A tyrosine in the C-terminal tail of bacterial 5-hydroxyisourate hydrolase marks the site this antibody Fv faces, beside histidine- and leucine-bearing strands. All structures and binding outcomes here come from computation, not experiment.

Target: MSGKLSTHVLDTVHGCPARNMQIDLWAIADDGRKNLLKTLYTNQDGRTDELLLNETEIKAGIYEICFYVSDYFANCGAVLPEPNFLTTVPVRFGIANGSDRYHVPLLVSPWAYSTYRGS

Starting design: VH: QVQLVQSGAEVKKPGSSVKVSCKSSGGSFNDVSISWVRQAPGQGLDWMGGIIVGFQYAAYAQKFQGRVTISADIFSNTAYMELNSLTSEDTAVYFCARQSLDPDEELKVVWGQGTTVTVSS VL: QSALTQPPAVSGTPGQRVTISCSGSDSIFGRFSVNWYQQFPGTAPKLLIYSYDKRPSVVPDRFSGSKSGTSASLAISGLQSEDEAEYYCAAADSFGLHGVFGGGTQLTVL

In silico complex, binder last:
Amino acid sequence: MSGKLSTHVLDTVHGCPARNMQIDLWAIADDGRKNLLKTLYTNQDGRTDELLLNETEIKAGIYEICFYVSDYFANCGAVLPEPNFLTTVPVRFGIANGSDRYHVPLLVSPWAYSTYRGS
Amino acid sequence: QVQLVQSGAEVKKPGSSVKVSCKSSGGSFNDVSISWVRQAPGQGLDWMGGIIVGFQYAAYAQKFQGRVTISADIFSNTAYMELNSLTSEDTAVYFCARQSLDPDEELKVVWGQGTTVTVSS
Amino acid sequence: QSALTQPPAVSGTPGQRVTISCSGSDSIFGRFSVNWYQQFPGTAPKLLIYSYDKRPSVVPDRFSGSKSGTSASLAISGLQSEDEAEYYCAAADSFGLHGVFGGGTQLTVL
Repeated sequence: MSGKLSTHVLDTVHGCPARNMQIDLWAIADDGRKNLLKTLYTNQDGRTDELLLNETEIKAGIYEICFYVSDYFANCGAVLPEPNFLTTVPVRFGIANGSDRYHVPLLVSPWAYSTYRGS
Repeated sequence: QVQLVQSGAEVKKPGSSVKVSCKSSGGSFNDVSISWVRQAPGQGLDWMGGIIVGFQYAAYAQKFQGRVTISADIFSNTAYMELNSLTSEDTAVYFCARQSLDPDEELKVVWGQGTTVTVSS
Repeated sequence: QSALTQPPAVSGTPGQRVTISCSGSDSIFGRFSVNWYQQFPGTAPKLLIYSYDKRPSVVPDRFSGSKSGTSASLAISGLQSEDEAEYYCAAADSFGLHGVFGGGTQLTVL
């Protein structure tokens, strides 16, 4: 079994995958401290060219994907109030089994977001 | 194997509505998109819209905006397309197509068998 | 009128290599990826090529795709009589939403 962690970002304002959004992946320790594992950017498909965690990296634990939403919309030319309502969007989740596949997509606008676990 | 089975052929009068179902089996339904594509007799393929099931987010081609509603029921693994205010120009075969959104080495798109809708006065 | 332009017909003889073009705007090719579908009369379409040049494992390797600027191409080498069908390019995003099909190309094998 090869586990992995991936994401996919949809921009609902423009109706397209979010291209060039910064994504930080953090590991969360038992005491709540955060350790940065990767910084990636979404490609033209709203995915990342390399997995957030590949089969050799994925382990059981608590993680957080931080999506840089306000920078993304500003780079698209959005004129929004300061500070923006959504600045960054943190999605914290657990990986129970490092041999499982985890897909954590984001649907986002400047004012709302949703996520789910893909299978 | 993933399969899509669509509802049966329908004959409709102008001005009425049709709702076509598309039942998915043999795979996850929460991490997919379902697209609806129609083909009028002797014509090409015409994309109508689609839905990302996990987000419950639907998008529509401009041509159909306001006339079409696409939905999905995760409990029955069924997607629906409803087209209102039918005219004879809506006579076509209506297909659903399923695409998994979970990353994989290769893309797989599964098509339903098609549903013939005939609109006549 | 489709935002993707295909020739309405192409023809070839068995063993020949044929190509089918698909052209569109900078905005389509900047936002979307191009897939190719094969359709026989009375059947649903079948995916041949995705993301411009990627081939599903079940599709014979004599089918290939390419991109150049705002144009995509499907190539069929070693043409066979069973390749006679309608071929569509389609632009779609990675969510499978916001798609458009080209007008289709009838391939005749002489």

Each chain is numbered sequentially. Binder residues carry VH or VL; all others are the target's. Each mutant is compared with the working design, the best so far.

## Mutant 1

Problem: Do VH aspartate 31 to threonine and VL phenylalanine 95 to glycine compromise predicted binding?

Solution: Yes, severely; no reliable pose emerges. VH Asp31 hydrogen-bonds to Tyr116, while VL Phe95 covers His8, Val9, Leu10 and Pro17. Glycine probably leaves that patch bare, though either replacement could be responsible.

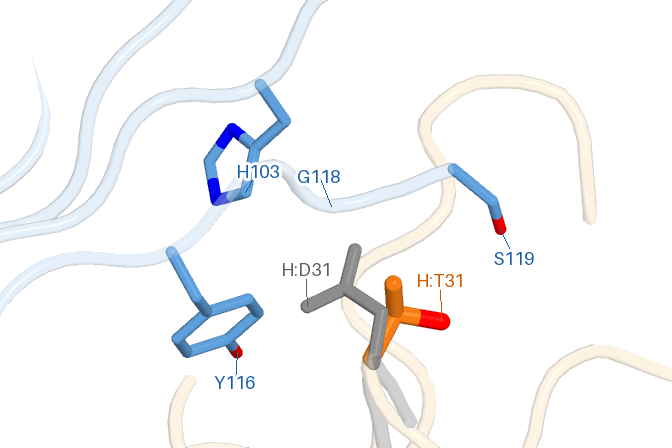
VH aspartate 31 to threonine, overlaid on the earlier pose near Tyr116 and Gly118, with the old side chain gray, the new orange and target residues blue. In every panel, a dashed line is a polar contact in that particular model; only those that persist from model to model count as bonds in the text.

## Mutant 2

Problem: Are VH asparagine 30 to glycine, phenylalanine 55 to aspartate and proline 103 to leucine harmful or helpful?

Solution: Very harmful in the prediction, which settles on no pose. VH Asn30 only grazes the tail and VH Pro103 meets His103, but VH Phe55 rests against Pro105, Leu106, Leu107 and Tyr116. A charge on that greasy surface is one plausible cause.

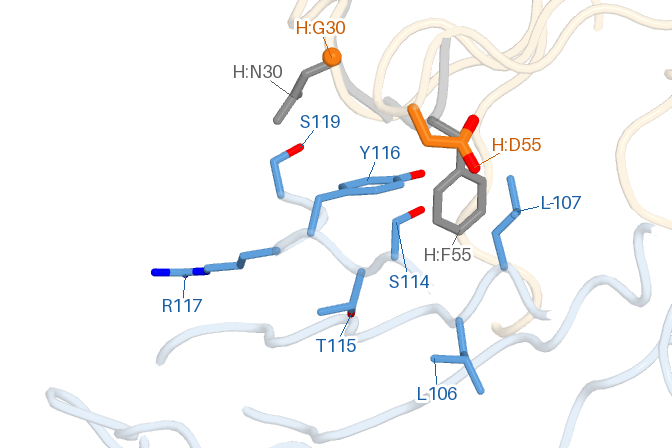
VH phenylalanine 55 to aspartate and asparagine 30 to glycine, overlaid on the earlier pose near Leu107 and Tyr116.

## Mutant 3

Problem: After VH phenylalanine 55 to tyrosine, tyrosine 57 to leucine and aspartate 102 to threonine, how well does the antibody bind?

Solution: Far less well, the model predicts, with no dependable placement. The replacements add a hydroxyl near Leu107, remove the VH Tyr57 ring from Leu10, Thr12 and Leu107, and forfeit VH Asp102's salt bridge with Arg101. Their effects cannot be separated.

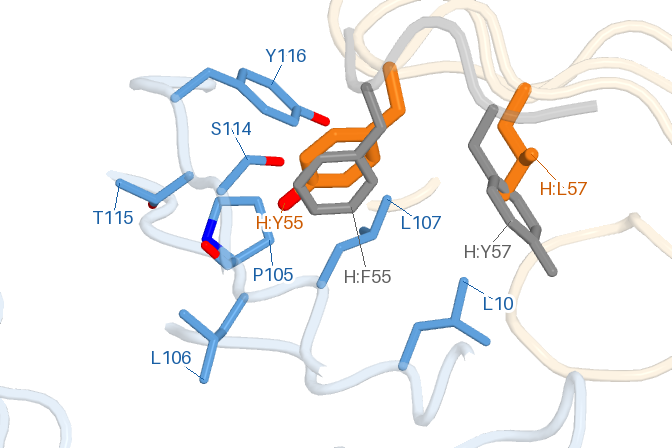
VH phenylalanine 55 to tyrosine and tyrosine 57 to leucine, near Leu10, Leu107 and Tyr116.

## Mutant 4

Problem: Is binding gained or reduced with VH aspartate 31 to tyrosine and VL phenylalanine 32 to leucine?

Solution: Gained, by prediction, and this becomes the working design. VH Tyr31 gives up aspartate's Tyr116 contact, hydrogen-bonds to His8 and lies against His103, Pro105 and Gly118. The VH Asn30 backbone now bonds to Tyr116, while VL Arg31 releases Gly15. VL position 32 has no steady contact either way, so tyrosine's reach is the likelier, though unproven, explanation.

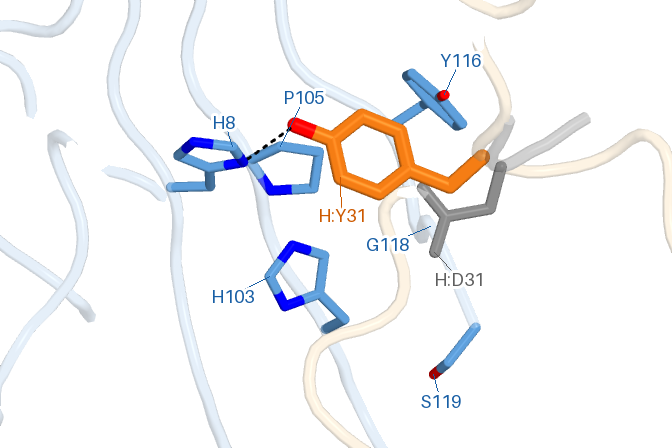
VH aspartate 31 to tyrosine, near His8, His103, Pro105 and Tyr116.

## Mutant 5

Problem: How do VH glycine 54 to lysine and VL phenylalanine 95 to glycine alter the interaction?

Solution: The modelled interaction is greatly diminished, and its geometry uncertain. Lysine may crowd Tyr116, which VH Gly54 just brushes, and the VL ring again disappears from Leu10 and Pro17.

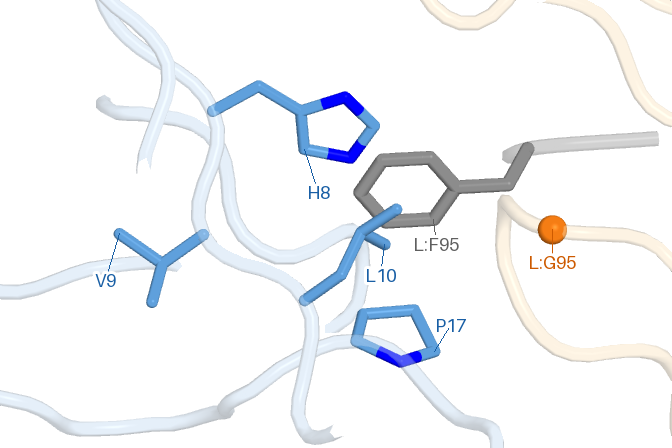
VL phenylalanine 95 to glycine, near His8, Val9, Leu10 and Pro17.

## Mutant 6

Problem: If I introduce VL serine 94 to tyrosine, does binding go down?

Solution: Yes, predicted binding drops. VL Ser94 hydrogen-bonds to His8 and the Asp45 backbone. Tyrosine instead leans on His8, Leu10 and Pro17, with a backbone bond to Gly15. The pose shifts: VH Asp102 gains a salt bridge with Arg47, but VH Tyr31 leaves Gly118 and VH Tyr57 leaves Leu10. A small polar residue apparently fits better.

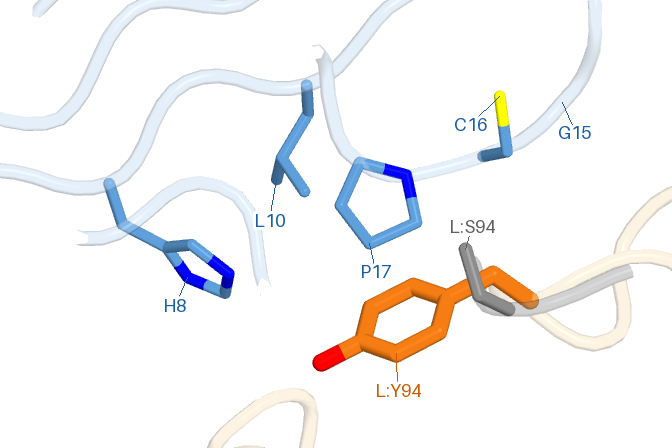
VL serine 94 to tyrosine near His8, Leu10 and Pro17, with the old binder overlaid on the new pose.

## Mutant 7

Problem: Do VH tyrosine 57 to leucine and VL phenylalanine 95 to methionine compromise binding?

Solution: Yes, the model expects a large loss and cannot place the antibody confidently. Both rings flanking Leu10 give way to nonaromatic hydrophobes, suggesting that greasiness alone is insufficient at one or both positions.

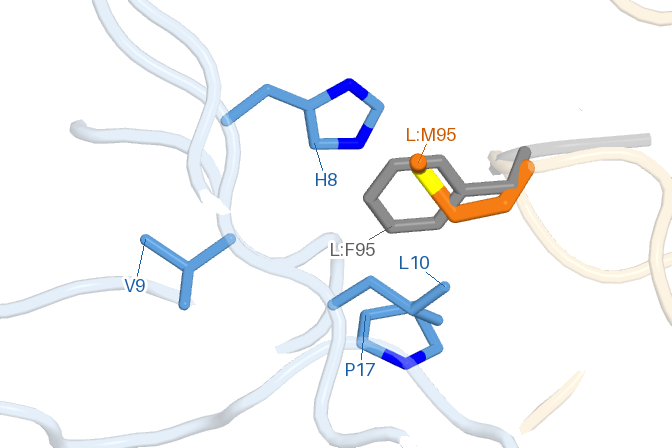
VL phenylalanine 95 to methionine, overlaid on the earlier pose near Leu10 and Pro17.

## Mutant 8

Problem: Are VH proline 103 to glutamate and VL phenylalanine 95 to valine harmful or helpful?

Solution: Strongly harmful, as computed, leaving no trustworthy pose. Glutamate may loosen CDR-H3 beside His103, and valine is probably too short to span His8 and Pro17.

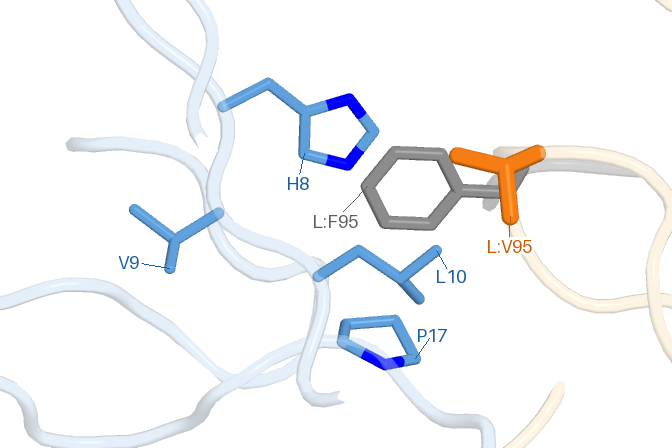
VL phenylalanine 95 to valine, near His8, Val9, Leu10 and Pro17.

## Mutant 9

Problem: After VH glycine 54 to phenylalanine, VH tyrosine 57 to threonine and VL phenylalanine 95 to isoleucine, how well does the antibody bind?

Solution: Much less well, by prediction, without a settled pose. Bulk arrives beside Tyr116 while both rings around Leu10 become smaller, branched side chains; any of these could matter.

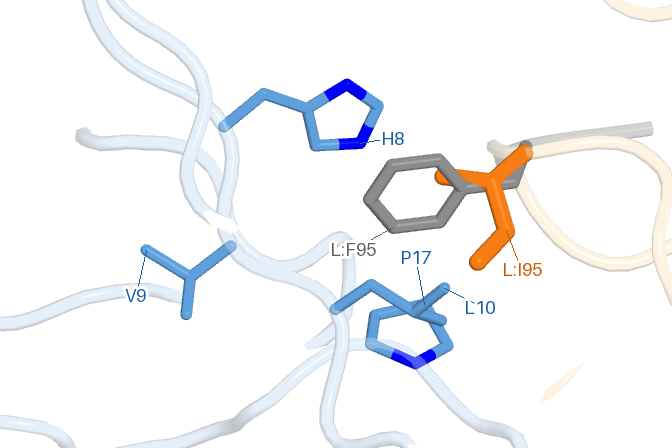
VL phenylalanine 95 to isoleucine, overlaid on the earlier pose near Leu10 and Pro17.

## Mutant 10

Problem: Is binding gained or reduced with VH phenylalanine 29 to aspartate?

Solution: Predicted binding is gained, and the working design adopts the replacement. Phenylalanine has no lasting target contact, and aspartate merely skims Gly118. VH Asp102 takes over the His103 contact from VH Pro103 and adds a backbone bond to Arg101, while VH Asp104 stops packing against Lys4. The benefit may be indirect; the contacts do not clearly explain it.

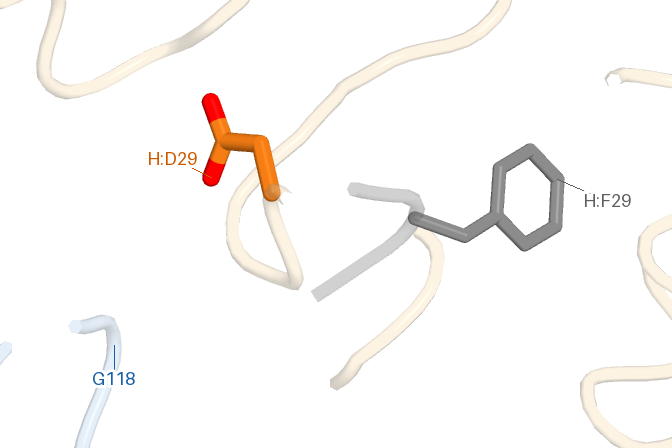
VH phenylalanine 29 to aspartate near Gly118, with the old binder overlaid on the new pose.

## Mutant 11

Problem: How do VH aspartate 102 to leucine, VL aspartate 53 to asparagine and VL proline 56 to glycine alter the interaction?

Solution: The computed interaction is enhanced, and all three enter the working design. VH Leu102 sacrifices aspartate's bonds to Arg101 but nestles against His103 and Ser119. VH Asn30 gains hydrogen bonds to Ser119, and VH Pro103 regains His103. A better-held tail may outweigh the lost salt bridge, although the VL replacements, which lack steady contacts, could contribute.

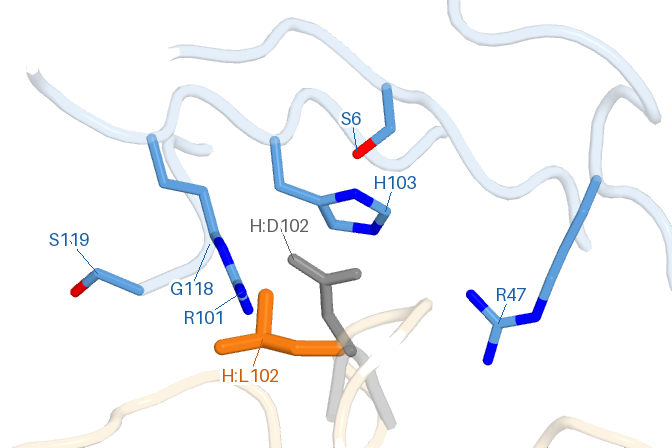
VH aspartate 102 to leucine, near Arg101, His103 and Ser119.

## Mutant 12

Problem: If I introduce VH asparagine 30 to proline and proline 103 to aspartate, does binding go down?

Solution: Yes, it drops steeply in the model, and the pose becomes unreliable. VH Asn30 hydrogen-bonds to Tyr116, Arg117 and Ser119, and proline has neither its amide side chain nor a backbone NH. Losing the VH Pro103 ring beside His103 may also hurt.

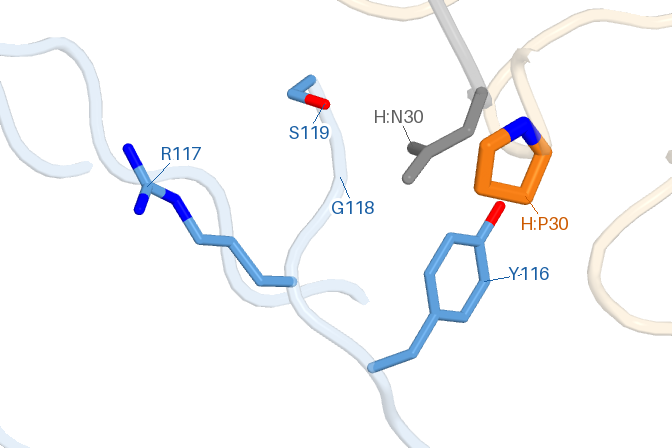
VH asparagine 30 to proline, overlaid on the earlier pose near Tyr116, Arg117 and Ser119.

## Mutant 13

Problem: Do VH isoleucine 52 to proline, VH tyrosine 57 to aspartate and VL aspartate 93 to alanine compromise binding?

Solution: Yes, predicted binding suffers greatly. VH Asp57 keeps Leu107 but loses Leu10 and Thr12, VH position 52 loses its faint touch on Leu10, and VL Ala93 leaves Pro17. Elsewhere, VL Ser94 sheds its hydrogen bonds and VH Asp104 its salt bridge with Arg101. Uncovering Leu10 plausibly contributes.

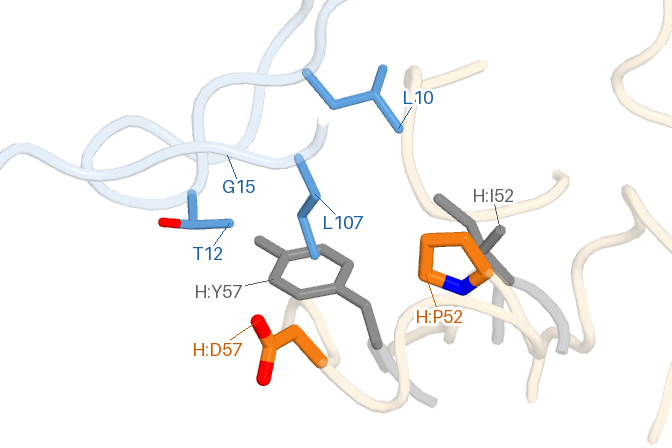
VH tyrosine 57 to aspartate and isoleucine 52 to proline, near Leu10, Thr12 and Leu107.

## Mutant 14

Problem: Is VH proline 103 to asparagine harmful or helpful?

Solution: Very harmful, the model predicts, with no credible pose. This lone replacement shows that VH Pro103 matters despite its modest contact with His103. Its ring probably shapes CDR-H3, which fits the losses in mutants carrying leucine, glutamate or aspartate here.

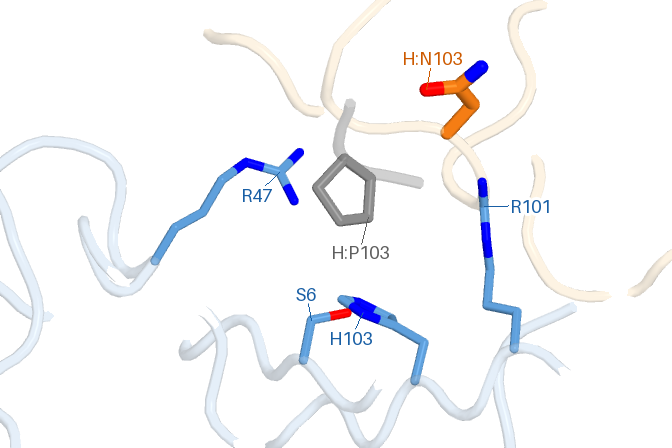
VH proline 103 to asparagine, overlaid on the earlier pose near Arg101 and His103.

## What the target wants

The best design is mutant 11, which carries the replacements from mutants 4 and 10 and is predicted to bind far better than the start.

Final design: VH: QVQLVQSGAEVKKPGSSVKVSCKSSGGSDNYVSISWVRQAPGQGLDWMGGIIVGFQYAAYAQKFQGRVTISADIFSNTAYMELNSLTSEDTAVYFCARQSLLPDEELKVVWGQGTTVTVSS VL: QSALTQPPAVSGTPGQRVTISCSGSDSIFGRLSVNWYQQFPGTAPKLLIYSYNKRGSVVPDRFSGSKSGTSASLAISGLQSEDEAEYYCAAADSFGLHGVFGGGTQLTVL

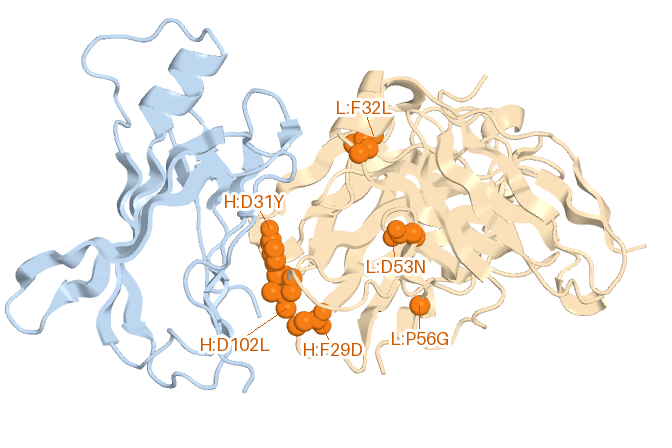
The whole final complex, with the target pale blue, the binder pale orange and side chains differing from the start as orange spheres.

The predictions favor aromatic rings over the nonpolar surface: VH Phe55 on Pro105 through Leu107, and VH Tyr57 and VL Phe95 around Leu10. VH Tyr31 reaches His8 and His103, with hydrophobic VH Leu102 also against His103. These preferences all rest on combined replacements, whereas single ones support rigid VH Pro103, small polar VL Ser94, and aspartate over phenylalanine at VH position 29.

Polar partners complete the modelled interface: VH Asn30 holds the tail, and acidic VH Asp104 and Glu105 meet Arg101, with the aspartate also pairing with Lys4. The predictions argue against shrinking or charging the aromatic positions, adding bulk at VL position 94 or possibly VH position 54, and removing the CDR-H3 proline.